# Sequence changes in a 68-residue minibinder against a mycobacterial short-chain dehydrogenase

## Starting design and its placement

The target was a short-chain dehydrogenase from Mycobacteriaceae; the sequence studied may be one domain of it.

Target sequence: MATRLGATTWPLDLTDPDGIEAAAEPLVELDVLVHNAGVAYPGRFDDSTPEQWRACFEVNVTGAVALTQALLPALRAARGHVVFINSGAGLNASPGLAAYSASKFAQRAFADSLRADVPELRVTSVHPGRVDTEMQQDLVAYEGGQYDPAKFLKPETVARIVAEVIASPPDAHTHQVVVRPR

Starting binder sequence: EEDEEEELAERIFEEYAALTAAFKEFNKESAANGKRVLYAFPEPDEDSDDFFDFEFRLQLFEAEEDEQ

A model of the two together, with the target as the first chain:
């Protein structure tokens, strides 16, 4: 007799702690948690609002904290690995992304604190540069220019790098990965 | 300008979406190695006019075992 768990998907509200706890409850053992969720509110500092800043932090920081806390028993049971898909905006601030960049810097600090406070886990922050998207390809082609994929990361390249981090032997603990296009 | 800021936010959302799609393609390798991998990712709310309204999802990937 065997129990099968295929790929399953269910909703998550990162602003609802009780809902996060309920979503995590069925998981008793978890090898890897990948935080690939975020929100960006555009705006220079001088055009931003406190509400935009709160929204960025509620999702990108405290929501990620709550989900990790809810899954912590399952992660500990597996001596698991938490991976944060951060951004270049979490290493350097650029115009027009004040709240988003601040939240990604804070997410990096959360990852570092988690690593220090829960040493049985591995914790990795991944900082990809700009990623090749259909919008970028369409804009270059529409303007009659020559698309240069070397200026952008392929999403598949980032995914492969993350997969290799996840597959790392248990004696290796990758703390940070910074990936830029050549 | 507001148009430039919306374009920037849209680019960031598209980057998350592209990475989500790529992770789904490469999750087979992690699951084949016997690991249970949980992803948290965004999806847009189809019923909302607000560009920044989206739902988050959890998706668990794990190796399927053949039934005996």
């Amino acid at each position: 007799m065997a129990t099968r768990l295929g790929a399953t998907t269910w909703p998550l509200d990162l602003t609802d702690p009780d809902g996060i706890e309920a979503a995590a409850e069925p998981l008793v053992e978890l090898d890897v948690l990948v935080h690939n969720a975020g929100v960006a509110y555009p705006g220079r500092f001088d055009d931003s609002t406190p509400e935009q800043w709160r929204a960025c932090f509620e999702v990108n920081v405290t929501g990620a904290v709550a989900l990790t806390q809810a899954l912590l028993p399952a992660l500990r049971a597996a001596r698991g690995h938490v991976v944060f898909i951060n951004s270049g905006a979490g290493l350097n601030a650029s115009p027009g992304l004040a709240a988003y960049s601040a939240s990604k810097f804070a997410q990096r600090a959360f990852a570092d604190s988690l690593r220090a406070d829960v040493p049985e886990l591995r914790v990795t922050s991944v900082h990809p540069g700009r990623v090749d998207t259909e919008m970028q390809q369409d804009l270059v082609a529409y303007e009659g220019g020559q698309y240069d994929p070397a200026k952008f990361l392929k999403p598949e390249t980032v995914a492969r790098i993350v997969a290799e981090v996840i597959a790392s032997p248990p004696d290796a603990h990758t703390h940070q990965v910074v990936v830029r296009p050549r | 300008e507001e148009d430039e800021e919306e374009e920037l936010a849209e680019r960031i959302f598209e980057e998350y979406a592209a990475l989500t799609a790529a992770f789904k393609e490469f999750n087979k390798e992690s699951a084949a190695n016997g690991k249970r991998v949980l992803y948290a990712f965004p999806e847009p709310d189809e019923d909302s006019d607000d560009f920044f309204d989206f739902e988050f999802r959890l998706q668990l990937f794990e190796a399927e075992e053949d039934e005996q």

All structures were modelled, and every effect on binding reported here comes from a calculated interface score, not from a laboratory measurement.

The starting design placed one long helix and a pair of strands on the target. On the helix, binder I12 sat among target A40, L97 and Y100, while binder L19, F23 and F26 continued along a surface that included target P155, V158, A159 and V162. The first binder strand (R36 to A40) paired through its backbone with target residues D31 to A37. The second (F56 to L60) paired with target T8, W10 and L12. Charged contacts lay at the edges: binder R36 with target E29 and D31, and binder E64 with target R4.

Each variant below was compared with the parent sequence, meaning the best design up to that point.

## A40→L

Binder A40 lies on the first strand, where its backbone paired with target V34, N36 and A37. The change enlarged a very small side chain and left the rest of the sequence alone. Predicted binding was unchanged, and the parent sequence was kept. L40 reached target L14, A37 and L67 and held its backbone pairing with V34 and N36, but binder F56 lost its contact with target L12. The new nonpolar contact may have been offset by that loss.

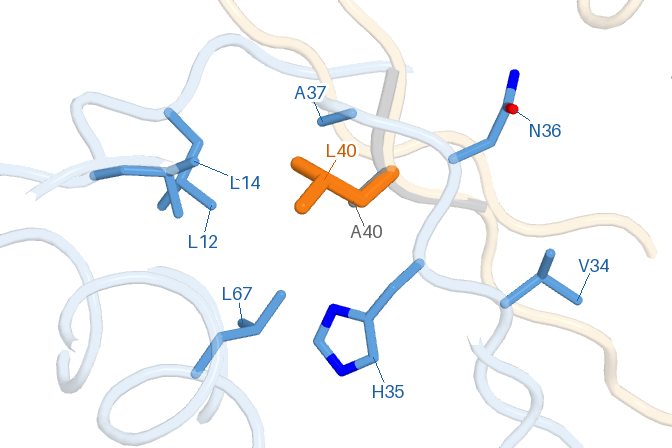
Close-up of A40→L, with the old side chain in gray, the new one in orange, and target residues including L14, A37 and L67 in blue. These views use one predicted model apiece and draw its polar contacts as dashes; only those that persist from model to model count as bonds in the text.

## A18→R

Binder A18, on the helix, rested against target P155. Arginine put a long, positively charged side chain there. The calculation showed no meaningful difference, so the parent sequence stood. R18 still touched P155, and its side chain hydrogen-bonded to the backbone of target D132. Binder E14, however, now sat close to target E134, and this pairing of like charges may have cancelled the gain.

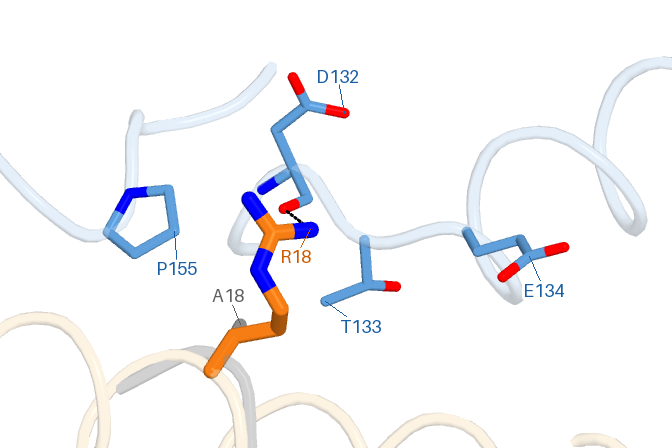
Close-up of A18→R with target residues D132, T133, E134 and P155.

## E15→Y/Y16→F/E65→S

Two of these changes were neighbors on the helix. Binder E15 hydrogen-bonded through its side chain to the backbone of target V131, and binder Y16 touched target N36, A37 and G38 and hydrogen-bonded to K104. Binder E65, in the tail, had no steady contact. Predicted binding stayed level, and the variant was not carried forward. Y15 moved to target P155, F16 kept only marginal contact with N36 and Y100, and S65 grazed R4. Phenylalanine lacks the hydroxyl of tyrosine, which fits the lost bond to K104; the contact of Y15 with P155 may have compensated.

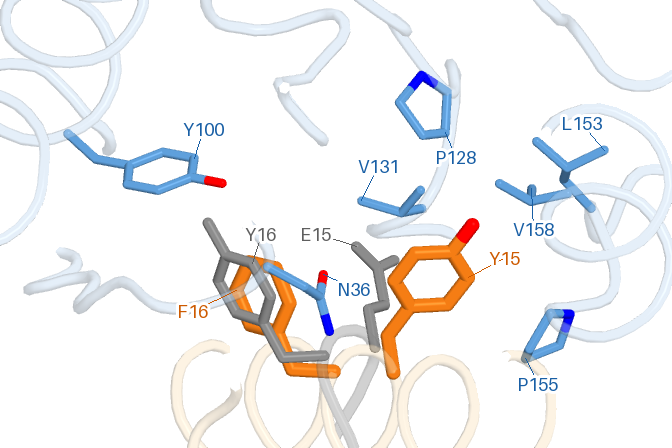
Close-up of E15→Y/Y16→F with target residues including N36, Y100, V131 and P155.

## E6→D

Binder E6, near the start of the helix, made slight contact with target P42. Aspartate kept the negative charge on a shorter side chain. This variant scored the same as the parent sequence, which was retained. D6 had no steady contact with the target, so little was at stake in the exchange.

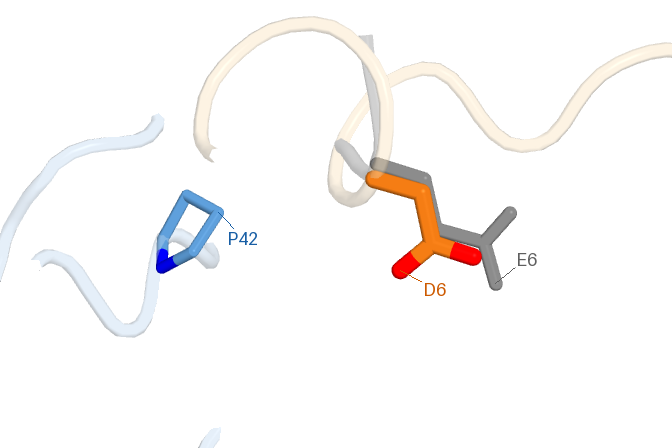
Close-up of E6→D with target residue P42.

## E7→S/A22→N/E64→F

Binder E7 sat at the margin of target L139, A22 lay against P155 on the helix, and E64, in the tail, formed a salt bridge with R4 and also touched G6. Together the changes left predicted binding where it was, and the parent sequence remained in place. S7 stayed marginal, and N22 touched E156 as well as P155. F64 kept its contact with R4 and G6 and gained backbone pairing with R4, while binder D66 took up a salt bridge with the same arginine. That replacement of one acidic partner by another may explain why losing E64 cost nothing overall.

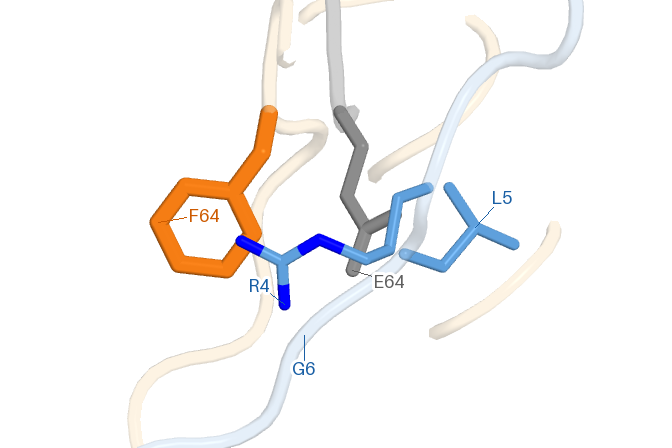
Close-up of E64→F with target residues R4, L5 and G6.

## E5→F/L8→I

Both positions are on the first part of the helix. Binder E5 lay against target P42 and G43, with its negative charge close to that of D47; binder L8 touched L97. The pair was neither favored nor disfavored by the calculation, and the parent sequence was unaltered. F5 kept contact with P42 and G43 without the like-charge approach to D47, whereas I8 shifted from L97 to P42. Relief at one position may have been balanced by the lost L97 contact at the other.

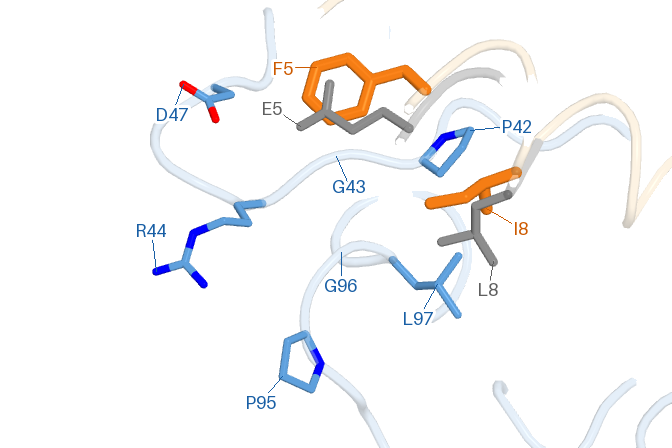
Close-up of E5→F/L8→I with target residues including P42, G43, D47 and L97.

## F26→M

Binder F26, toward the end of the helix, touched target E156, A159 and R160. Methionine replaced the aromatic ring with a flexible, unbranched side chain. Predicted binding was improved, and this variant became the parent sequence. M26 contacted A159 and A163, leaving the charged E156 and R160. A slimmer nonpolar side chain probably suits these small alanines better than a bulky ring, and because the change was made alone, the gain can be assigned to it.

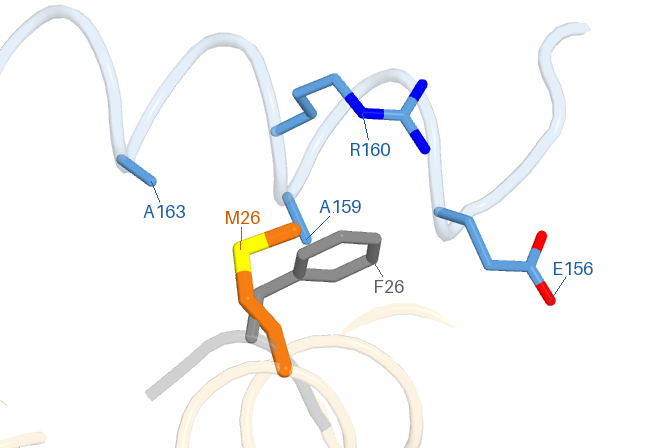
Close-up of F26→M with target residues E156, A159, R160 and A163.

## R11→D

Binder R11, on the helix, lay against target R130 and Q136 despite sharing a positive charge with R130. Aspartate reversed that charge. Predicted binding was nevertheless unchanged, and F26→M alone was carried on. D11 formed a salt bridge with R130. The attraction may have done no more than repay the contact given up by the longer arginine.

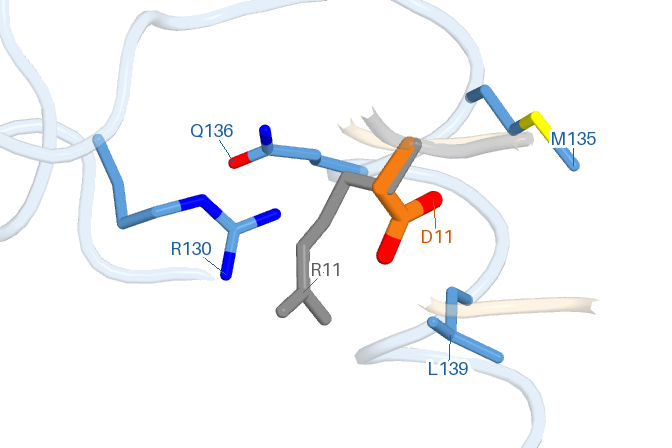
Close-up of R11→D with target residues R130, M135, Q136 and L139.

## K35→Y

Binder K35, just before the first strand, touched target D31, hydrogen-bonded through its side chain to the backbone of I166, and sat near the like-charged R122. The calculation ranked the tyrosine variant level with the parent sequence, which was kept. Y35 contacted D31 and I166, and binder M26 extended to V162 and I166. Elsewhere, binder F23 and F41 lost contact with N36, so gains and losses may have balanced.

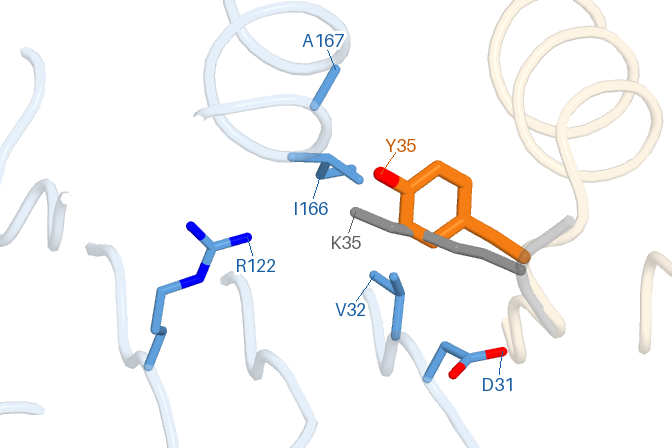
Close-up of K35→Y with target residues including D31, R122 and I166.

## R11→Y/V37→W

This variant placed aromatic residues at two separate sites: position 11, where arginine touched target R130 and Q136, and position 37 on the first strand, where valine touched V32. Predicted binding was reduced, and the parent sequence was retained. Yet Y11 added contact with L139, and W37 added A163 and I166. The contacts listed at these two positions therefore do not explain the result, and neither change was tested alone.

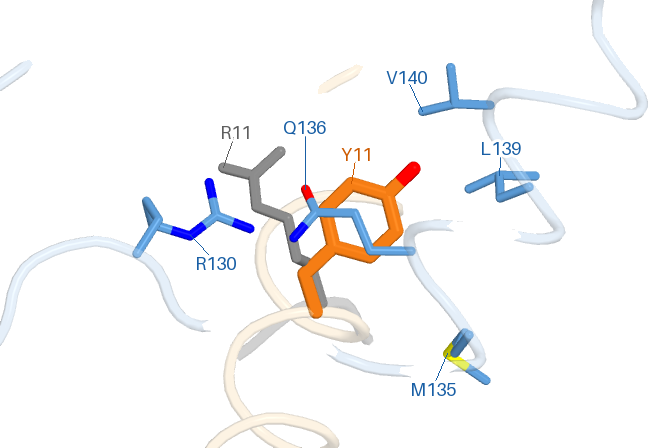
Close-up of R11→Y with target residues including R130, Q136 and L139.

## I12→N/A22→H

Binder I12 occupied a largely nonpolar site formed by target A40, L97 and Y100. Binder A22, farther along the helix, lay against P155. The pair was disfavored by the calculation and was dropped. N12 touched only A40, while H22 kept P155 and added E156. A polar asparagine is a poor match for the nonpolar surroundings of position 12, a likely contributor, although the two changes were not separated.

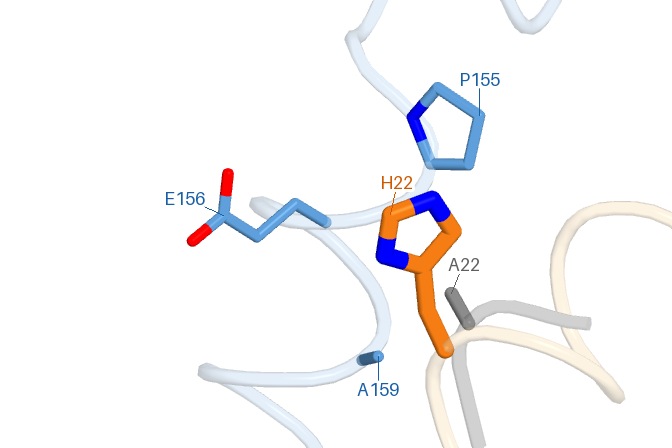
Close-up of A22→H with target residues P155, E156 and A159.

## A40→L/P42→M

Leucine returned at binder position 40, whose alanine offered mainly backbone pairing, now together with a change at P42, which made only slight contact with target N36 and A37. Predicted binding was improved, and both changes entered the parent sequence. L40 again reached L14, A37 and L67, and M42 lay along A37, G38 and V39. Since A40→L alone had no effect in the earlier F26 background, the added nonpolar reach of M42, or its combination with L40, is a plausible source of the gain.

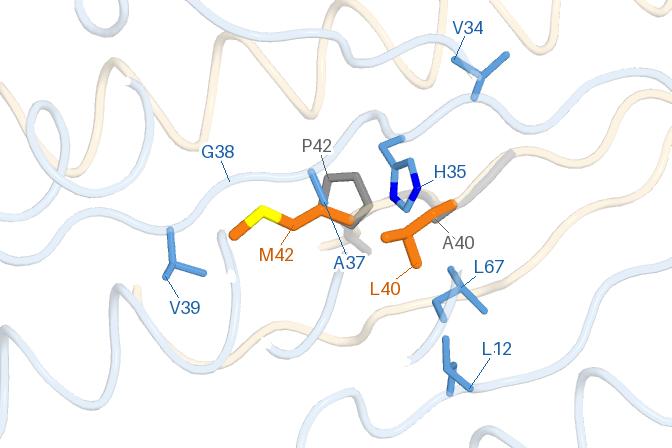
Close-up of A40→L/P42→M with target residues including V34, A37, G38, V39 and L67.

## E7→K/Y39→W/L60→V

Binder E7 touched target M135 from the helix, Y39 touched V34 from the first strand, and L60, on the second strand, contacted W10 and paired through its backbone with T8. With all three changed, predicted binding was reduced, and the parent sequence stood. K7 reached M135 and L139, and W39 reached V34 and V162. V60 kept W10 but lost the pairing with T8. That loss may have contributed, but the changes were not isolated.

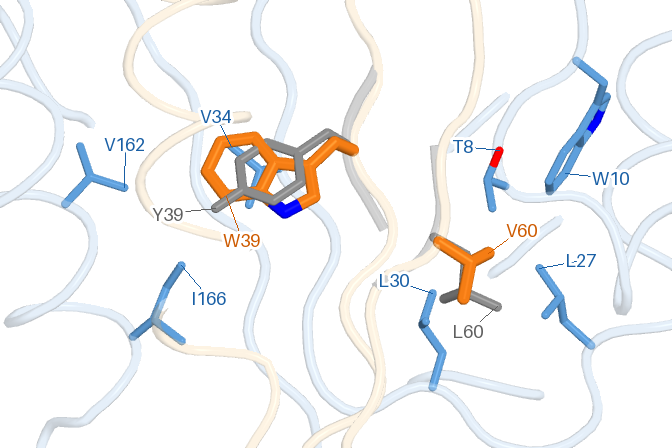
Close-up of L60→V/Y39→W with target residues including T8, W10, V34 and V162.

## E5→P/Y39→M/F54→V

Binder E5 contacted target P42 and G43, hydrogen-bonded through its side chain to the backbone of R44, and lay near the like-charged D47. Y39 touched V34, and F54, on the second strand, touched V39. The combined variant was favored by the calculation and became the new parent sequence. P5 contacted P42, G43 and G96; M39 touched V34 and N36; V54 was left with marginal contact at V39. Removing the negative charge near D47 may have helped, but the gain belongs to the three changes jointly.

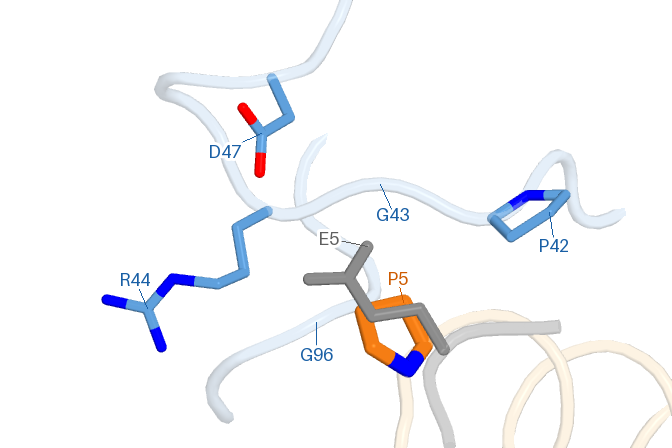
Close-up of E5→P with target residues P42, G43, R44, D47 and G96.

## F41→H/A63→L/E67→D

Binder F41, on the first strand, touched target T9. A63 and E67, both in the tail, had no steady contact. Predicted binding was unchanged, and the parent sequence was not replaced. H41 made only faint contact with T9, N36 and A37, while L63 gained L5 and D67 remained without a partner. The new nonpolar contact at L5 may have made up for the weaker one at T9.

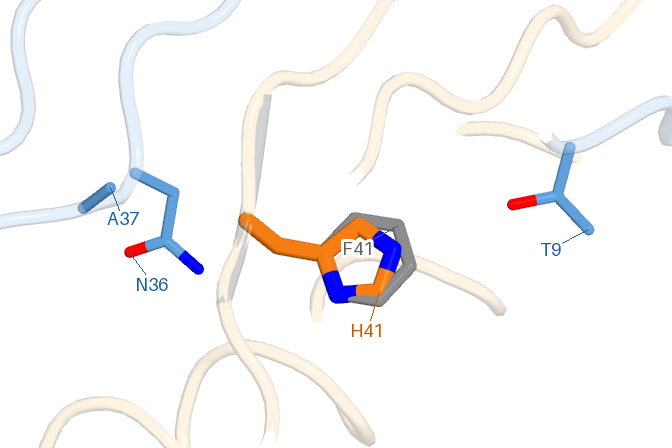
Close-up of F41→H with target residues T9, N36 and A37.

## The final design

The best design overall was the E5→P/Y39→M/F54→V variant, which also carried F26→M and A40→L/P42→M. Its predicted binding was far better than that of the starting design.

Final binder sequence: EEDEPEELAERIFEEYAALTAAFKEMNKESAANGKRVLMLFMEPDEDSDDFFDVEFRLQLFEAEEDEQ

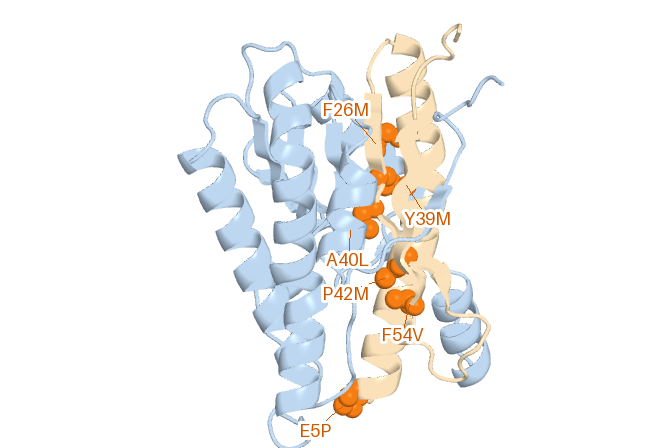
The whole final complex, with the target in pale blue, the binder in pale orange, and side chains that differ from the starting design as orange spheres.

## What this target wants from a binder

The predictions favor a nonpolar helix face backed by two well-paired strands. The clearest single lesson is at binder position 26: flexible methionine is preferred to phenylalanine beside target A159 and A163. At position 12, isoleucine suits target A40, L97 and Y100, and polar asparagine is best avoided, though it was tested only alongside another change.

On the first strand, leucine at 40 and methionine at 42 are favored as a pair near target A37; leucine at 40 showed no benefit alone. Methionine at 39 belonged to a favored combination, whereas tryptophan at 37 or 39 appeared only in disfavored ones. Large aromatics there call for caution, not a firm rule. On the second strand, leucine at 60 is the safer choice, because valine accompanied a lost backbone pairing with target T8 and a reduced prediction.

At position 5, glutamate is not required: phenylalanine was tolerated and proline was part of a favored combination, both removing negative charge near target D47. Positions 6, 18 and 35 tolerated the single changes tried. Position 11 accepted a reversed charge, although tyrosine there was part of a disfavored pair. New hydrogen bonds or salt bridges at the edge, as with R18 and D11, brought no predicted gain by themselves. The calculations thus favor fitting nonpolar side chains to the central surface, and preserving strand pairing, before adding charge at the rim.